# Shaping a minibinder for a Pseudoalteromonas EF-hand protein

A histidine, presented by a helix beside a patch of strands and loops, is the landmark of this binding site. The target is an EF-hand domain-containing protein from Pseudoalteromonas, possibly just one domain of it, and the binder is a 77-residue minibinder. All structures and outcomes here are computed predictions, and real binding may differ.

Target sequence: MHNFISGLLMAAGLSLSSAAHAHLMVAEQGTLNFDESGAYLVVAIDPSSFPKADTDKNGQLSVEEFKQAHNTLFKAIQTQVFMTQGETQKYIEGLMLSPQTAHHGDQGEIDQIVVMGKFVGVDHQQGLQFHNGLYGKNNEKQLAMRAKYKRLGLTQRFTLTAKQPTAKVF

Starting binder sequence: MKPFIDMNADEIEDFLSNNLRGYIASAVDGLTDEEIEKKAKEMVEEFSKKFYEKEAKGEDSFDLYLEIQEVMIKLLQ

The predicted pose of the binder on its target:
Amino acid sequence: MHNFISGLLMAAGLSLSSAAHAHLMVAEQGTLNFDESGAYLVVAIDPSSFPKADTDKNGQLSVEEFKQAHNTLFKAIQTQVFMTQGETQKYIEGLMLSPQTAHHGDQGEIDQIVVMGKFVGVDHQQGLQFHNGLYGKNNEKQLAMRAKYKRLGLTQRFTLTAKQPTAKVF
Amino acid sequence: MKPFIDMNADEIEDFLSNNLRGYIASAVDGLTDEEIEKKAKEMVEEFSKKFYEKEAKGEDSFDLYLEIQEVMIKLLQ
């Protein structure tokens, strides 16, 4: 089952909150790109994935609300998105938050926040795991991840949820 | 660490110089290392200059912050 089916039925047009779920069926997604210096993170996260974000009924945030909430969102990422290497926690550095506006929202409503950052010096051969703690107020979100190490020819896909918020990388 | 939106122009230049190349390389397929380096260098020069100009005028740089983020989003697509 799953709610993927709801997305297809939303194309049929009748489900009440299903159209909102069809937009949210664009699963949050991200990449980890490895080189000798560590890993670079790029992930698109819905504003409603942040418990303290003051989103509207469609899970969107105005540009002005984003400006006011920026530092709160920034700190939420710092604490909820991290790696561990063995027993050592590795924190995100170089963090940038990029608002992405919806085309159909002519008022500049933000429907995703693109998070860019890096994990300096992480090594996939040392028990490396990736963690996300942002799944929305009711734990309803998922995060689809892809890891790449181009020079070594490694790739991996994994999906995180509130019930399984951590995955080994490589 | 300080949020990018709270940085002064010197801090922004240093941040972009240290990070943009890696973000572009992680997001963009089909470019050579030389093309990525050139793009990153051009962006650092262009946006650093704009941030210095805003700072020199005492102007709020939030629109410029959005502009660089919009460029980054396009590269990530």

The binder meets the target through its first and third helices and several loop residues. Each candidate carries one substitution and is compared with the current lead, initially the starting design.

## P3M

Problem: What happens when Pro3, in the binder's N-terminal loop, becomes methionine?

Solution: Predicted binding is reduced. Methionine touches target Phe74, as proline does, but the pose shifts and binder Met1 loses target Leu95. Proline's rigid ring may help hold this loop in shape.

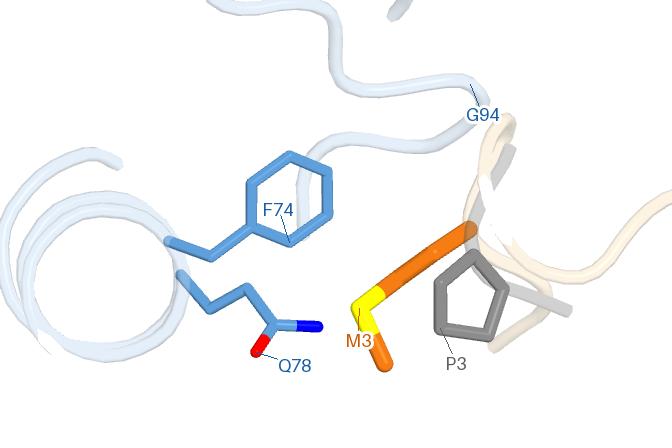
P3M near target Phe74, Gln78 and Gly94, with the old side chain gray, the new one orange and target residues blue. Throughout, dashed lines are the polar contacts of just the one model drawn; a bond that most other predictions lack is treated as absent in the text.

## Y65L

Problem: How does leucine compare with Tyr65 in the binder's third helix?

Solution: It underperforms in silico. Tyrosine lies against target His70 and hydrogen-bonds to both that residue and the Leu97 backbone. Leucine gives these up, and in a shifted pose it contacts target Pro99 while its backbone hydrogen-bonds to Ser98. The smaller side chain seems a poor stand-in for the ring.

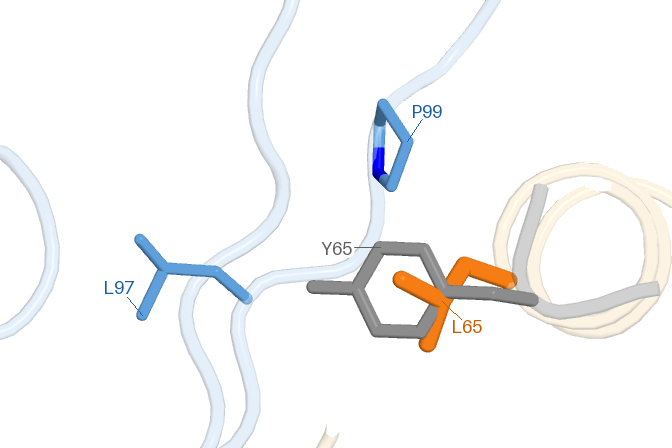
Y65L with target Leu97 and Pro99.

## F4Y

Problem: What does adding a hydroxyl to the binder's loop residue Phe4 do?

Solution: Predicted binding is essentially unchanged. Phenylalanine only grazes target Phe74, whereas tyrosine rests against Met96. The new contact brings no clear benefit, so Phe4 stays.

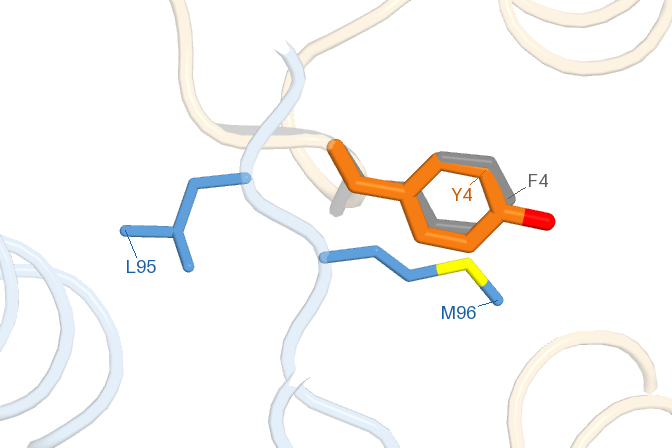
F4Y with target Leu95 and Met96.

## D60Q

Problem: How does neutral glutamine fare in place of Asp60, in the loop before the binder's third helix?

Solution: The candidate is expected to be a weaker binder. Aspartate forms a salt bridge with target Lys67, while glutamine finds no lasting partner. The pose shifts and contacts appear elsewhere, including a salt bridge from binder Asp33 to target Lys150, but they apparently cannot compensate.

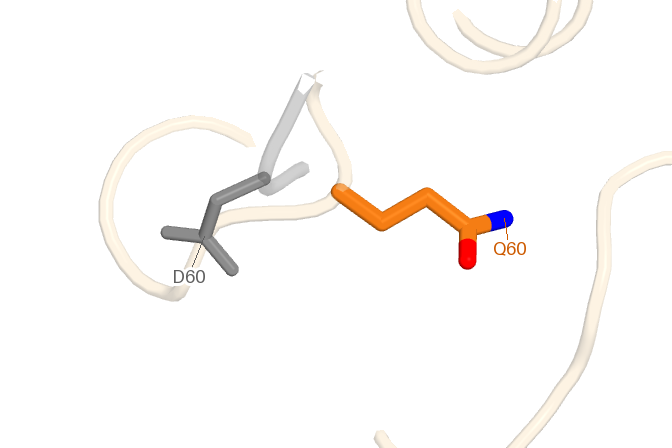
D60Q, with no target residue near enough to be drawn.

## S26P

Problem: What follows from putting proline at Ser26 in the binder's first helix?

Solution: The substitution is computed to be unfavorable. Serine touches target Asn33 and Tyr40, and proline keeps only Asn33. As the pose moves, binder Asn19 and Tyr23 lose their hydrogen bonds to target Lys118 and Gly94, though Tyr23 finds the Gly117 backbone instead. Proline lacks a backbone NH and may distort the helix.

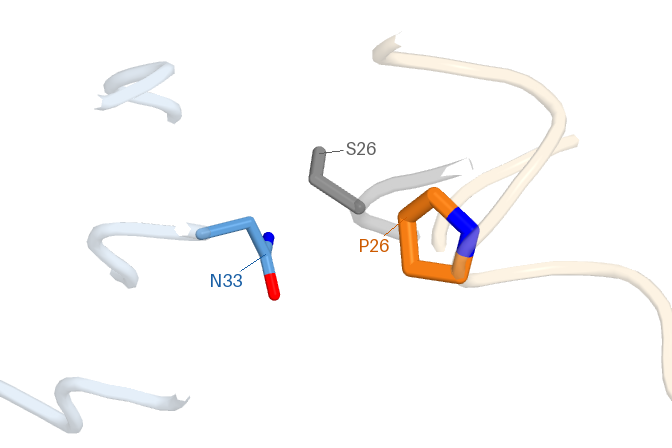
S26P with target Asn33.

## D29E

Problem: Does lengthening the binder's loop residue Asp29 to glutamate matter?

Solution: The candidate scores about level with the current lead in silico. In a shifted pose, glutamate keeps the salt bridge to target Lys148 and adds one to Arg146. Either acid seems to suit this basic patch, and Asp29 is retained.

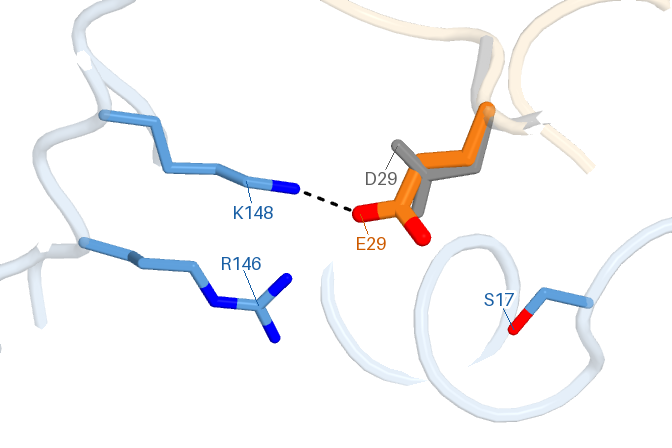
D29E with target Ser17, Arg146 and Lys148.

## F62L

Problem: How does the design respond to leucine at Phe62, in the binder's third helix?

Solution: It scores below the current lead in the prediction. Leucine touches the same target residues, Val63 and Lys67, but the pose shifts. The hydrogen bonds from binder Asn19 to target Lys118 and binder Tyr65 to target His70 disappear. The larger, flat ring may seat the binder better.

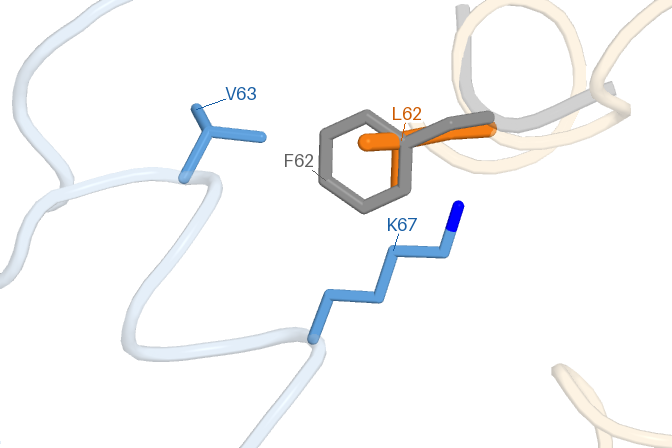
F62L with target Val63 and Lys67.

## Q69H

Problem: What is the effect of histidine at Gln69, also in the binder's third helix?

Solution: Predicted binding stays about the same. Glutamine hydrogen-bonds to target Ser98 and touches Pro99, whereas histidine leans on Met96 and Ser98 without that bond. The pose shifts, and binder Asp29 trades target Lys148 for Lys150. The exchanges seem to balance, and Gln69 remains.

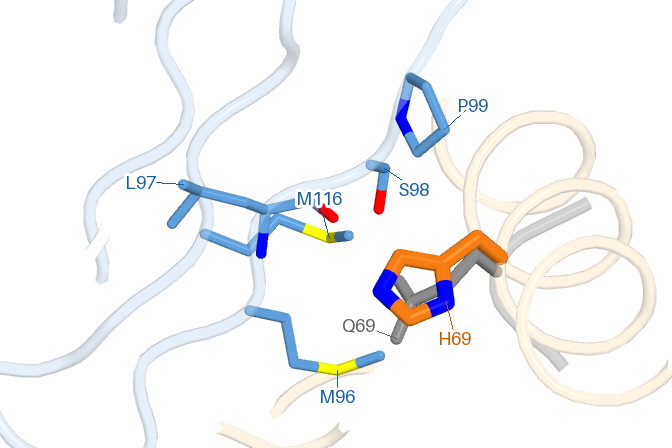
Q69H with target Met96, Leu97, Ser98, Pro99 and Met116.

## Y23M

Problem: What happens if Tyr23, in the binder's first helix, becomes methionine?

Solution: A weaker binder is expected. Tyrosine spans target Tyr40, Met116 and Gly117 and hydrogen-bonds to the Gly94 backbone. Methionine retains only Met116, the pose shifts, and binder Asn19 loses its bond to target Lys118. A slim, nonpolar chain probably cannot cover this surface or satisfy its backbone.

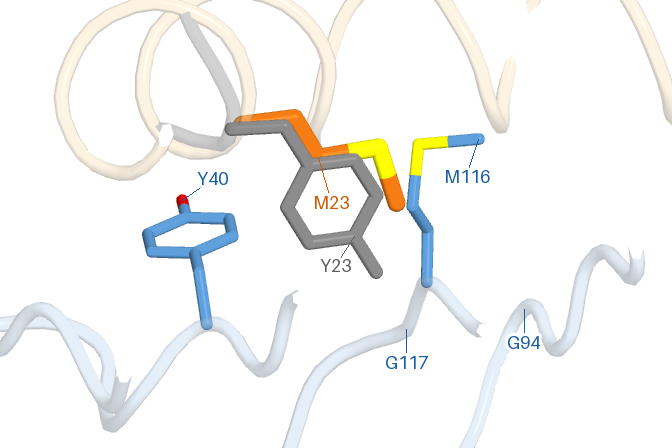
Y23M with target Tyr40, Gly94, Met116 and Gly117.

## Y65I

Problem: How does isoleucine do in place of the binder's Tyr65?

Solution: Predicted binding is greatly reduced. The candidate cannot be placed reliably on the target, so no new contacts can be described. Isoleucine is short and branches next to the backbone, which plausibly leaves it unable to fill tyrosine's place beside target His70.

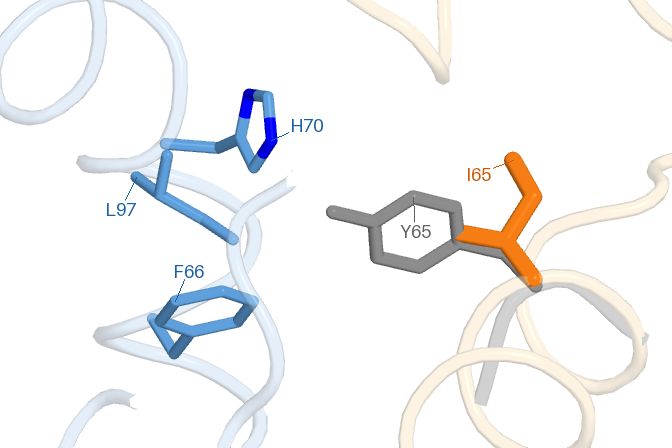
Y65I with target Phe66, His70 and Leu97.

## F62Y

Problem: What comes of giving the binder's Phe62 a hydroxyl?

Solution: The candidate underperforms in silico. Tyrosine keeps target Lys67 but loses Val63. In the shifted pose, binder Asp60 loses its salt bridge to Lys67 and binder Asn19 its bond to target Lys118. With leucine also falling short, this spot appears to prefer a ring without a polar tip.

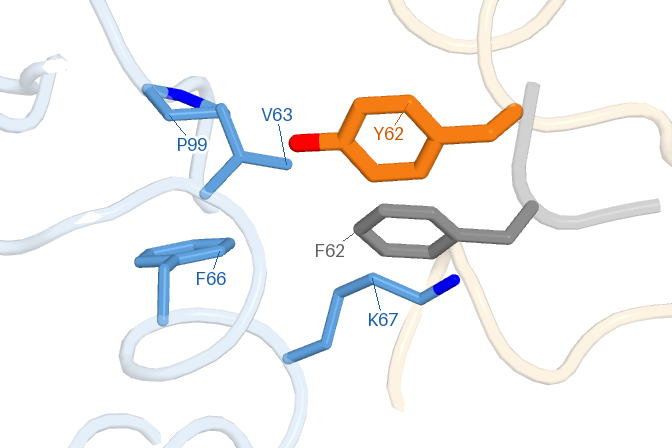
F62Y with target Val63, Phe66, Lys67 and Pro99.

## S26T

Problem: What changes when the binder's Ser26 becomes threonine?

Solution: The candidate is expected to be a much stronger binder, and it becomes the current lead. Threonine keeps serine's contacts with target Asn33 and Tyr40, reaches Thr31 and Val42, and hydrogen-bonds to Asn33. Its extra methyl group probably fills space against these strands while positioning the hydroxyl.

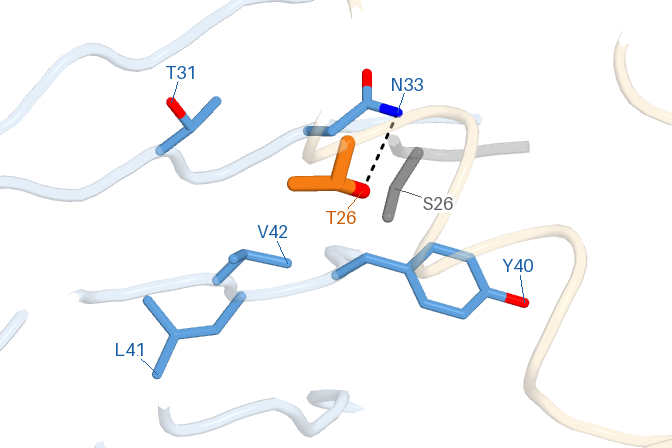
S26T with target Thr31, Asn33, Tyr40, Leu41 and Val42.

## N19Y

Problem: How does tyrosine fare at Asn19 in the binder's first helix?

Solution: It scores below the current lead in silico. Asparagine hydrogen-bonds to target Lys118, while tyrosine lies along Glu93, Gly94 and Lys118 and bonds to the Gly94 backbone. The pose shifts, binder Tyr23 loses its own bond to Gly94, and binder Thr26 loses target Thr31 and its bond to Asn33. The bulky newcomer seems to gain contacts at its neighbors' expense.

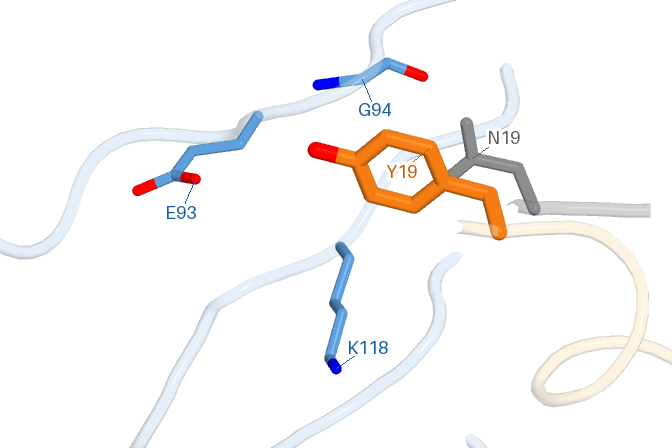
N19Y with target Glu93, Gly94 and Lys118.

## Y65F

Problem: What does removing the hydroxyl from the binder's Tyr65 do?

Solution: Predicted binding is about unchanged. The hydrogen bonds to target His70 and the Leu97 backbone vanish, and phenylalanine settles against Met96. Set beside the leucine and isoleucine results, this suggests that the aromatic ring matters more than the hydroxyl. The current lead keeps Tyr65.

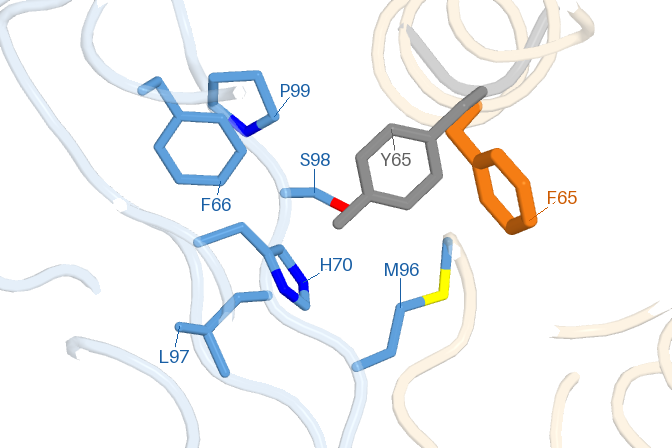
Y65F with target Phe66, His70, Met96, Leu97, Ser98 and Pro99.

## M1E

Problem: What happens when the binder's N-terminal Met1 becomes glutamate?

Solution: Predicted binding is improved, and this candidate takes over as the current lead. Methionine touches target Phe74 and the loop from Ile92 to Leu95. Glutamate touches only Glu93 but hydrogen-bonds to the Gly94 backbone. Binder Tyr23 also gains target Met96, and binder Gln69 gains target Leu97. The new bond and this closer fit may outweigh the lost hydrophobic contact.

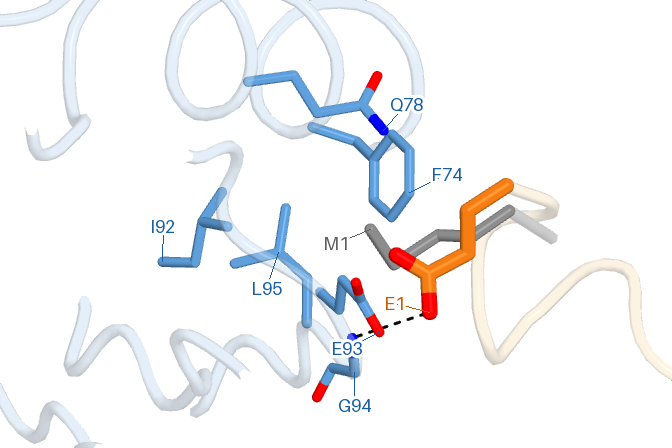
M1E with target Phe74, Gln78, Ile92, Glu93, Gly94 and Leu95.

## Y23F

Problem: What does removing the hydroxyl from the binder's Tyr23 do?

Solution: The substitution is computed to be unfavorable. Phenylalanine preserves the contacts with target Tyr40, Met96, Met116 and Gly117 but cannot hydrogen-bond to the Gly94 backbone. Methionine lacks that bond too, so the hydroxyl appears to matter here, unlike at binder position 65.

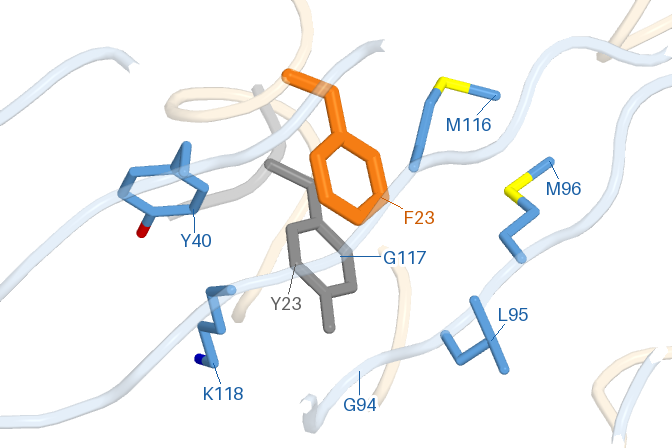
Y23F with target Tyr40, Gly94, Leu95, Met96, Met116, Gly117 and Lys118.

## I5R

Problem: How does arginine compare with Ile5 in the binder's N-terminal loop?

Solution: The candidate is expected to be a weaker binder. Isoleucine rests against target His70, whereas arginine hydrogen-bonds to the Lys67 backbone. That lysine's salt bridge passes from binder Asp60 to Asp63, and binder Tyr65 loses target Phe66. A compact hydrophobic group may suit this spot better than a positive charge near a lysine.

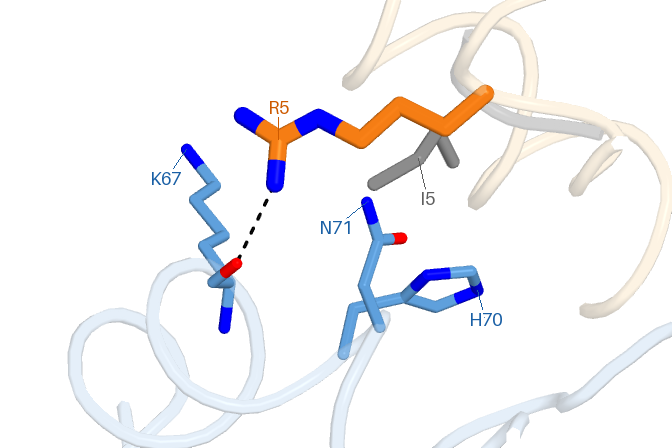
I5R with target Lys67, His70 and Asn71.

## P3R

Problem: What is the effect of arginine at the binder's Pro3?

Solution: Predicted binding is reduced. Arginine keeps target Phe74 and adds a hydrogen bond to Asn71, but binder Tyr65 loses target Phe66 and its bonds to His70 and Leu97. Since Y65F tolerates losing those bonds, they may not explain the drop. As with methionine, the loss of proline's rigidity is a plausible cause.

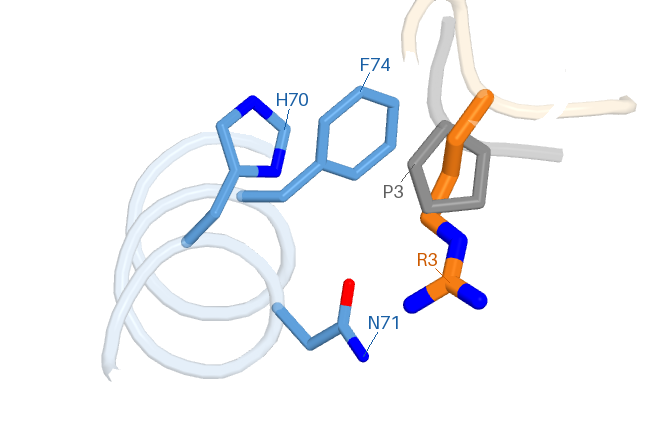
P3R with target His70, Asn71 and Phe74.

## The final design: M1E+S26T

The best design overall carries M1E+S26T. It scores far above the starting design in silico, and its interface is predicted with confidence.

Final binder sequence: EKPFIDMNADEIEDFLSNNLRGYIATAVDGLTDEEIEKKAKEMVEEFSKKFYEKEAKGEDSFDLYLEIQEVMIKLLQ

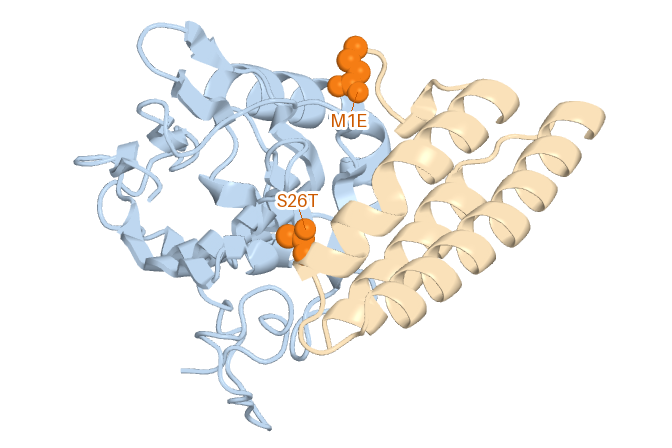
The final complex, with the target pale blue, the binder pale orange and the M1E+S26T side chains as orange spheres.

## What this target wants from a binder

Along the target's strands, the predictions favor threonine at binder position 26, small enough to nestle among target Thr31, Tyr40 and Val42 while hydrogen-bonding to Asn33. Binder position 23 does best with tyrosine, whose ring covers target Tyr40 and Met116 and whose hydroxyl can reach the Gly94 backbone. Glutamate at binder position 1 is favored over methionine beside the same loop.

Near the target's helix bearing His70, the predictions favor phenylalanine at binder position 62, either tyrosine or phenylalanine at 65, and an acid at 60 to pair with target Lys67. The binder's N-terminal loop does best with Pro3 and Ile5. Binder positions 4, 29 and 69 accept the alternatives tried with little computed change.

The predictions disfavor aliphatic replacements for the binder's aromatic residues at 23, 62 and 65, a hydroxyl at 62, proline at 26, bulky tyrosine at 19, long flexible chains at 3 and arginine at 5. An added contact does not by itself improve predicted binding, particularly when established ones are lost along the way.